The target is a cupin domain-containing protein from a Chloroflexota bacterium, possibly a single domain of it: MNEGPRRSSWNDLKTESLLGGTVKRRYVYGKNAMVAQIWLTKGAEVAEHVHEAEQITQVFTGALRLIFRTTGQTHDVRACEVIVIPPNVPHAAVALEDTYESDTFSPRRDDWINGTDAYLRTPKR

The starting design is a 93-residue helical minibinder: GPLEELKRILAEVEKISDYLYKGNQTEEEIEEAKKELKKLLEEAIKVETIEEKYKEYLRGLYKKVDKADAKQLLASAINFSYVLIYAIAVIEQ

Predicted structure:
């Protein structure tokens, strides 16, 4: 088990292309946390999904619309803005513009790590 | 066959998630939903066409059901349904 510091470069991490190329992500994780870089093309839609990980989303360029069906709320998160999504809150996303953003998760997303993130792999219905 | 079984299980899971989305369930109603979801998880884990990594994922959901609150139970139902939708899509392709 590797318990020491582990340095890596974003440039060396695998970038995954998802949802027909409309979403790209790469990430690094430790035992308890994960940080991802995510690029979405304008109009990209991420289906409603839910996870135990608390999520902090920081938008660097563009704008991301988050949709929360449980409360009926939407939040448009633009450059220099941040949103905290609590654990177990279902949410969907739409890119209002070409968007570059980062997601931080705690705990880490084991479904991403294990390839069981079915909501990103399901054919559109 | 496996396809019909997956579709049946999915329909039942979706009834649970639709129910939980409405909110305001009593503790007794949540306990009943837990029992139903656990039974469906047990059935799904036995379906031979589901990949082993997804069966392990479903076993993880199963272990969490007894301690789940309403939000966690809804989350489990939603995530379970996606595994089923994916498994159905693989067979139908």
């Amino acid at each position: 088990m590797n318990e020491g510091p582990r340095r890596s470069s974003w440039n060396d991490l695998k970038t995954e292309s998802l949802l027909g190329g409309t979403v790209k992500r790469r990430y690094v994780y430790g035992k308890n946390a994960m940080v991802a870089q995510i690029w979405l093309t304008k109009g990209a839609e991420v289906a409603e999904h839910v996870h135990e990980a608390e999520q902090i989303t920081q938008v660097f360029t563009g704008a991301l619309r988050l949709i929360f069906r449980t409360t009926g709320q939407t939040h448009d998160v633009r450059a220099c803005e941040v949103i905290v999504i609590p654990p177990n809150v279902p949410h969907a996303a739409v890119a209002l513009e070409d968007t570059y953003e980062s997601d931080t998760f705690s705990p880490r997303r084991d479904d991403w790590i294990n390839g069981t993130d079915a909501y990103l792999r399901t054919p559109k219905r | 066959g496996p396809l019909e079984e997956l579709k049946r299980i999915l329909a039942e899971v979706e009834k649970i998630s639709d129910y939980l989305y409405k909110g305001n369930q009593t503790e007794e109603e949540i306990e009943e939903a837990k029992k139903e979801l656990k039974k469906l998880l047990e059935e799904a884990i036995k379906v031979e066409t589901i990949e082993e990594k997804y069966k392990e994922y479903l076993r993880g959901l199963y272990k969490k059901v007894d301690k789940a609150d309403a939000k966690q139970l809804l989350a489990s139902a939603i995530n379970f349904s996606y595994v089923l939708i994916y498994a159905i899509a693989v067979i139908e392709q």

The site on the target consists of loops around E48 to E52, R69 and T70, and P87 to P90, together with the partly helical stretch from N114 to R125. Binder helix 4 runs across it, flanked by helix 1 near target R69 and helix 3 near target T116. All structures are computed, and each effect on binding is judged by a model's interface score, with nothing measured. Every mutation is in the binder, and each mutant is compared with the parent sequence, meaning the best design up to that point.

I85->N is predicted to weaken binding. On helix 4, I85 rests against target T122 and R125, whereas asparagine finds no stable partner. Binder Y82 and Y86 pick up contacts with target E48 and P123, but these apparently do not make up for the lost nonpolar surface.

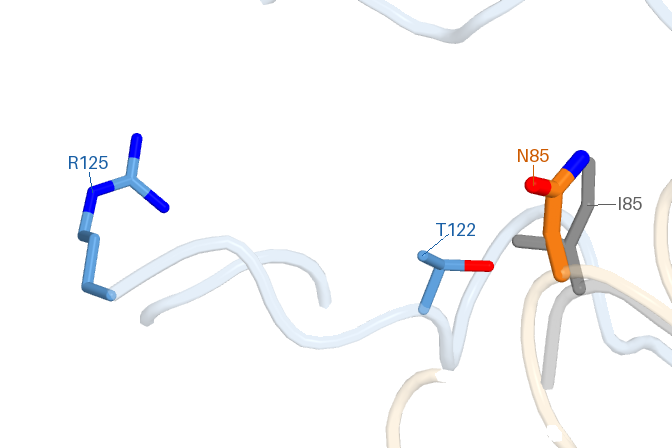
I85->N beside target T122 and R125, with the old side chain in gray, the new one in orange and target residues in blue. Each close-up shows one of several predicted models, with close polar atoms joined by dashes; the text counts only contacts that most of the models share.

Y57->L/Y86->R is inferior by the score. Leucine at 57, on helix 3, still meets target T116, although binder K53 and Y54 lose their hold on the G115 and T116 loop. On helix 4, Y86 lies against target R121, while arginine only grazes target A118. Placing a positive charge near R121 may be unfavorable, but either mutation could be responsible.

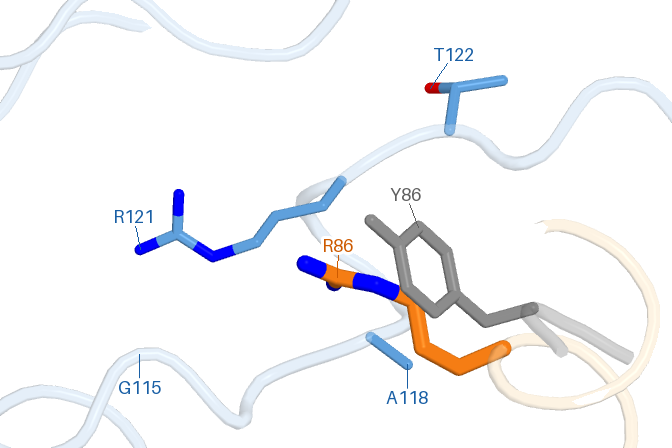
Y86->R with target G115, A118, R121 and T122.

With L74->F/I85->K, predicted affinity is lower. Phenylalanine on helix 4 reaches target P90, which leucine only skims, but lysine gives up the contacts of I85 with target T122 and R125. Binder Y21 trades its hydrogen bonds to target E48 and R69 for one to the R69 backbone, and binder K64 loses its salt bridge to target E52. The loss at 85 resembles that of the asparagine mutant and may contribute.

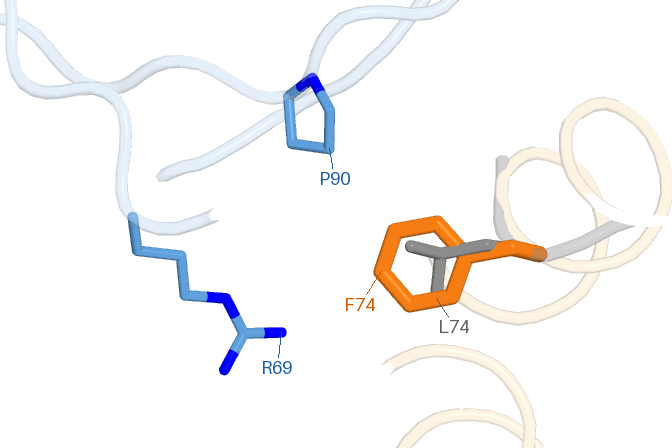
L74->F near target R69 and P90.

L74->I/V83->L is expected to hurt badly. Both helix 4 residues are marginal contacts in the parent sequence, L74 with target P90 and V83 with target A118, yet the mutant cannot be placed on the target reliably. Such light contacts do not explain the result, though the new shapes might disturb how the helix sits.

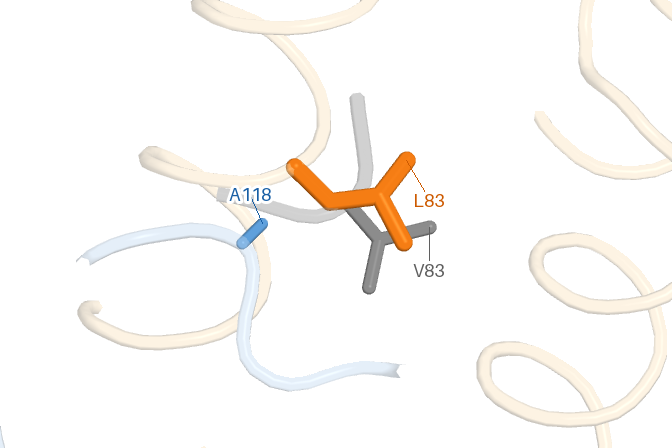
V83->L next to target A118.

K53->L/L74->V is far inferior by the score. K53, on helix 3, hydrogen-bonds to the backbone of target G115 and leans on T116, and a leucine side chain cannot form that bond. Valine at 74 is shorter than leucine and less suited to a helix. No trustworthy complex emerges, so the two effects cannot be separated.

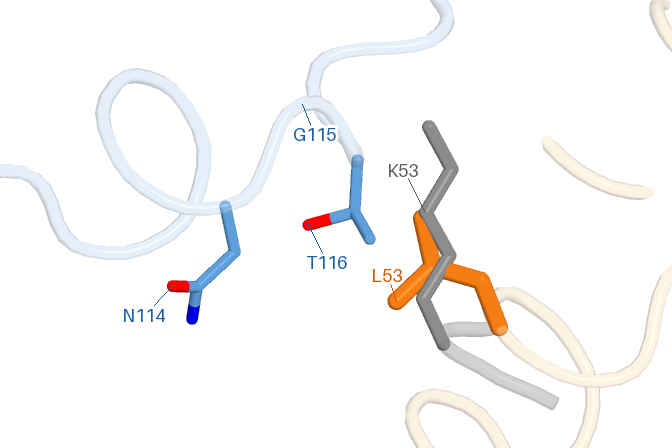
K53->L alongside target N114, G115 and T116.

Predicted affinity is much lower for K71->V/V83->F. K71, on helix 4, brushes the target loop from P87 to V89, and valine has neither its reach nor its charge. Phenylalanine adds a bulky ring where V83 just meets target A118. The binding mode becomes uncertain, and crowding at 83 is only one possible cause.

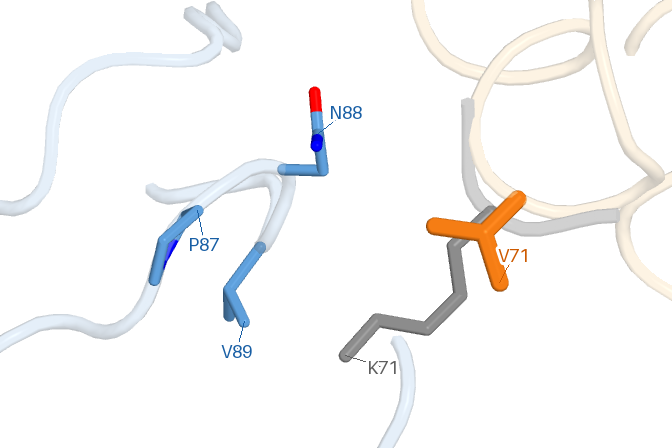
K71->V by target P87, N88 and V89.

K64->F/I85->R is predicted to weaken binding. Phenylalanine on helix 3 gives up the salt bridge to target E52 and gains no lasting contact. Arginine at 85 hydrogen-bonds to the backbone of target P123 and K124 and lies along R125. Binder D18 also pairs with target R69 and R125, while binder Y21 loses its bond to R69 and touches target P90. The new polar contacts bring no net gain, perhaps because they are exposed to water or because the lost salt bridge outweighs them.

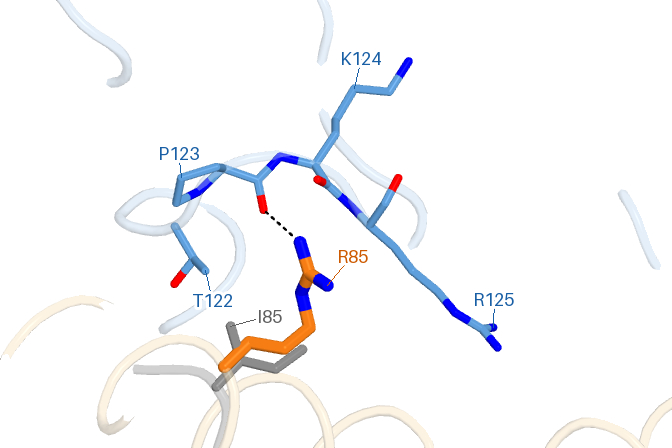
I85->R with target T122, P123, K124 and R125.

Y86->W is expected to hurt. Tryptophan keeps the contact that tyrosine has with target R121 and extends it to T122. The contacts alone do not account for the decline, but a larger ring is evidently no advantage here.

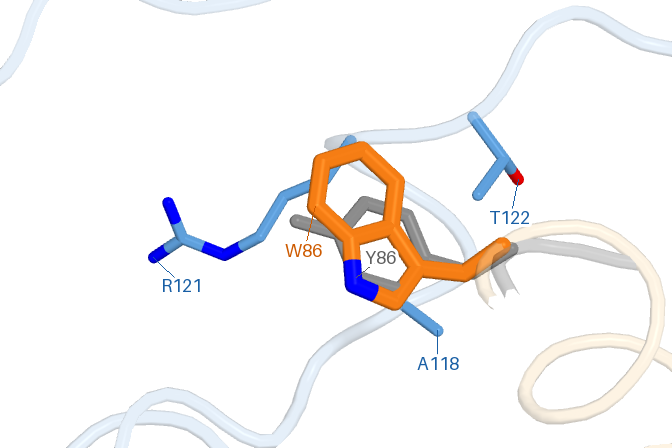
Y86->W among target A118, R121 and T122.

Y82->L/A89->S is superior by the score and becomes the parent sequence. In the middle of helix 4, Y82 hydrogen-bonds to the backbone of target E48 and touches A118 and Y119. Leucine drops that bond and settles against target H49 and Y119, while binder Y86 now reaches A118. Serine at 89 only skims target T122 and P123, where alanine sits against P123. Contacts of binder Y21, K64 and I85 with target R69, E52 and T122, respectively, are also lost. A smaller residue at 82 may let the helix seat better, although the gain belongs to the pair.

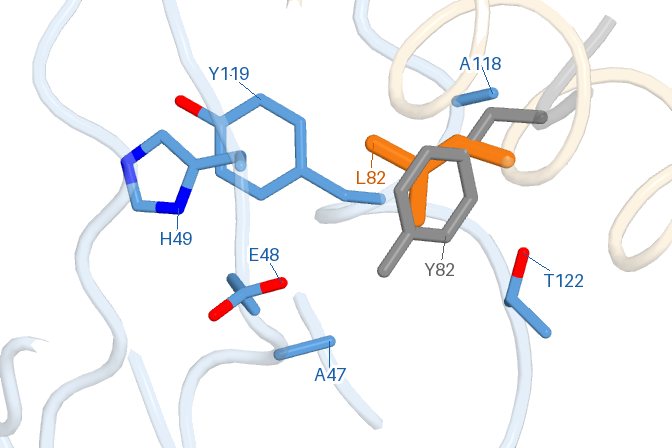
Y82->L amid target A47, E48, H49, A118, Y119 and T122.

V83->S is predicted to weaken binding severely. Valine has only a glancing contact with target A118, yet with serine the model finds no dependable arrangement. Since this mutation is made alone, it shows that 83 matters more than its contacts suggest. Valine may supply a nonpolar shape that supports the binder's fold or its seating, which would also fit the earlier leucine and phenylalanine mutants.

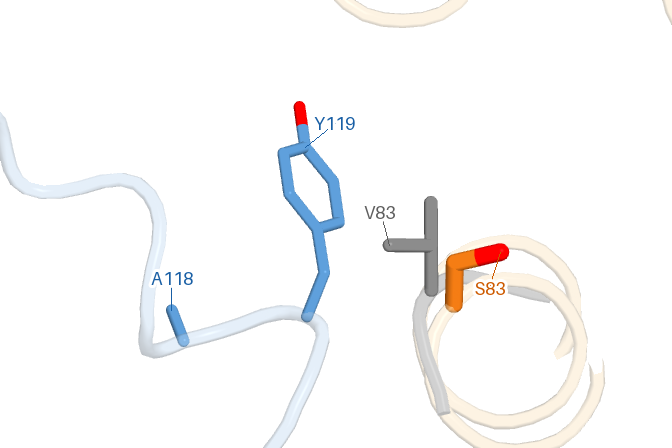
V83->S close to target A118 and Y119.

For Y54->E/K71->A, predicted affinity is much lower. The Y54 ring on helix 3 covers target T116 and A118, whereas glutamate hardly reaches G115 and T116. In the current parent sequence, K71 hydrogen-bonds to the backbone of target P87 and touches N88, and alanine does neither. Loosening two separate parts of the interface at once probably explains the size of the drop.

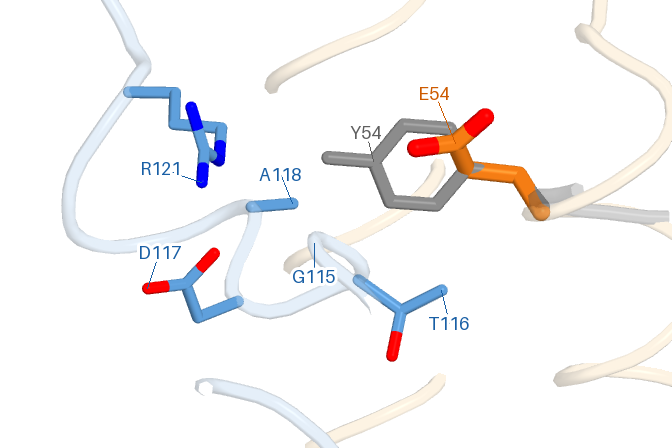
Y54->E facing target G115, T116, D117, A118 and R121.

Y21->R/L82->E is about level by the score, so the parent sequence stays. On helix 1, Y21 hydrogen-bonds to target E48 and rests on R69 and T70. Arginine forms a salt bridge with E48 and a hydrogen bond with T70, but brings its charge close to the positive R69. Glutamate at 82 keeps target Y119 and swaps H49 for a salt bridge to R125, while binder Y86 loses target A118. The gains and costs may roughly cancel.

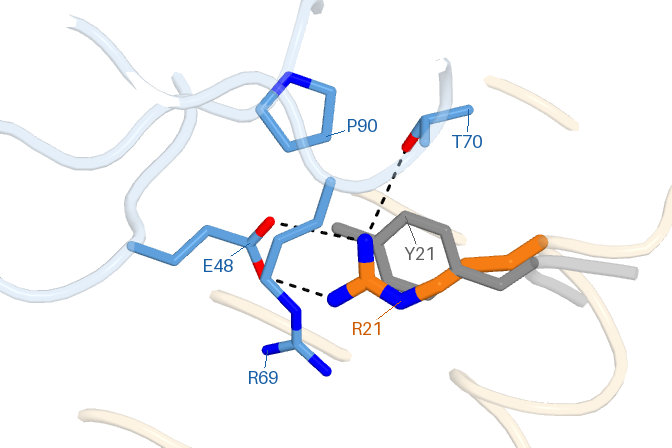
Y21->R with target E48, R69, T70 and P90.

L82->N is predicted to strengthen binding and is carried forward. Asparagine no longer leans on target H49, but it keeps Y119 and restores the hydrogen bond to the E48 backbone that tyrosine makes in the starting design. Binder I78 gains contacts with target E48 and H49. A compact amide seems to suit this spot because it can bond to the backbone without the bulk of a ring.

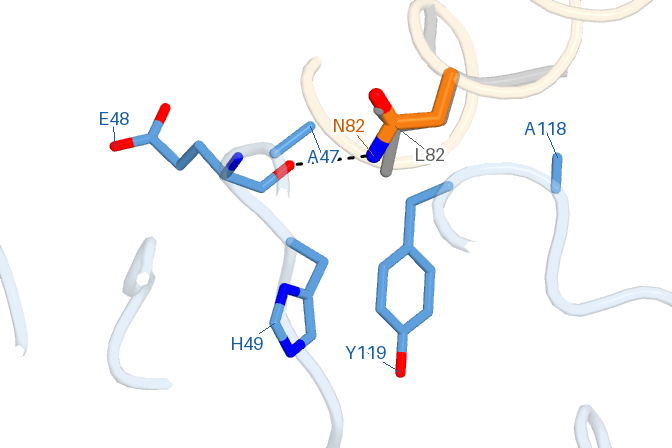
L82->N surrounded by target A47, E48, H49, A118 and Y119.

Y54->M leaves predicted affinity essentially unchanged and is not kept. In this parent sequence, Y54 hydrogen-bonds to the backbone of target G115 as well as covering T116 and A118. Methionine loses the bond but retains the cover, and binder K53 moves against target G115. Nonpolar contact therefore appears to count for more than the hydroxyl, consistent with the earlier glutamate mutant.

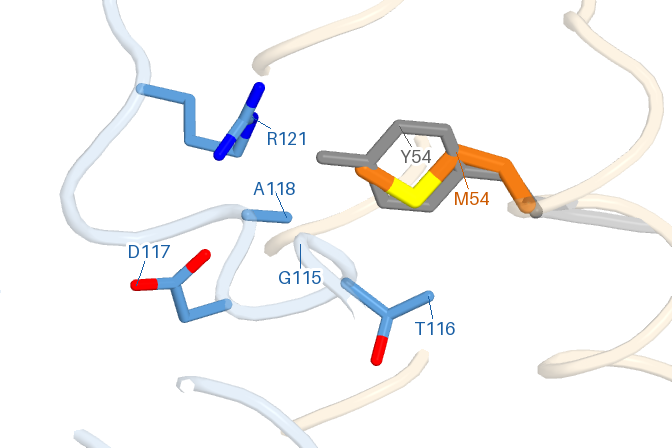
Y54->M opposite target G115, T116, D117, A118 and R121.

Y86->L is expected to make little difference, and tyrosine stays. Leucine holds the contact with target R121 and adds A118 and T122. An aromatic ring seems unnecessary here, and as with tryptophan, touching more residues brings no predicted gain.

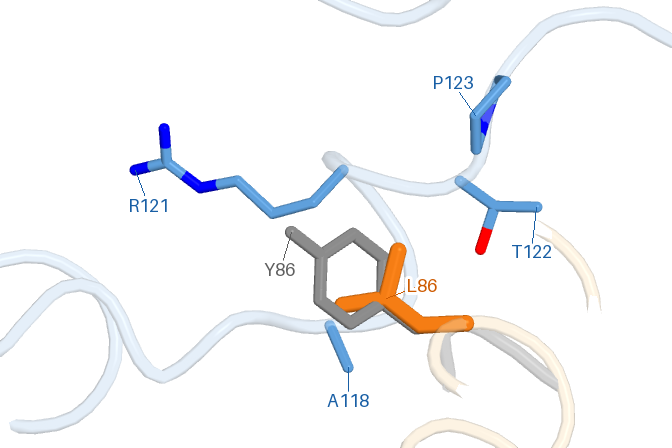
Y86->L near target A118, R121, T122 and P123.

D18->E is neither superior nor inferior by the score and is not adopted. On helix 1, either acid forms a salt bridge with target R69, so the charge pairing appears to tolerate the extra length.

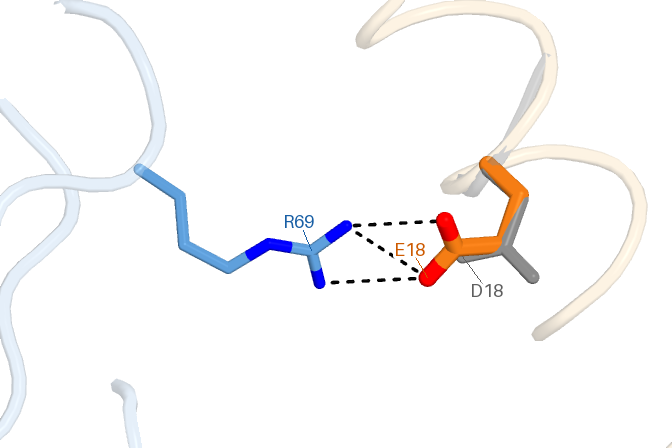
D18->E beside target R69.

The best design overall carries Y82->N/A89->S, is far superior to the start by the score, and has a confidently predicted interface: GPLEELKRILAEVEKISDYLYKGNQTEEEIEEAKKELKKLLEEAIKVETIEEKYKEYLRGLYKKVDKADAKQLLASAINFSNVLIYAISVIEQ

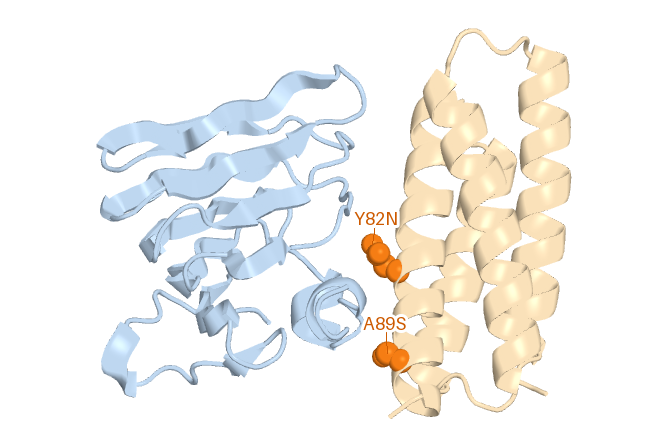
The whole final complex, with the target in pale blue, the binder in pale orange and the side chains that differ from the start as orange spheres.

Against this target, the predictions favor a binder whose helix 4 fits closely along the loop from target E48 to V50. Binder A75 and I78 supply nonpolar contact there, and N79 and N82 bond to the target backbone. The best-supported gain is a small polar amide at 82, while S89 is never tested alone. Further along, the predictions favor valine at 83, isoleucine at 85 against target T122, and tyrosine or leucine at 86 against target R121.

Around this core, the modelled interface uses an acid at binder 18 for target R69, and binder Y21 against target E48, R69 and T70. Tyrosine or methionine at 54 covers target T116 and A118, with binder K53 and Y57 on the same loop, and binder K71 reaches target N88.

The predictions argue against serine at 83, asparagine at 85 and tryptophan at 86. Larger residues at 83, positive charges at 85 or 86, glutamate at 54 and replacements of K53, K71 or L74 also warrant caution, though that evidence comes only from paired mutations. Extra contacts or salt bridges do not in themselves raise predicted affinity.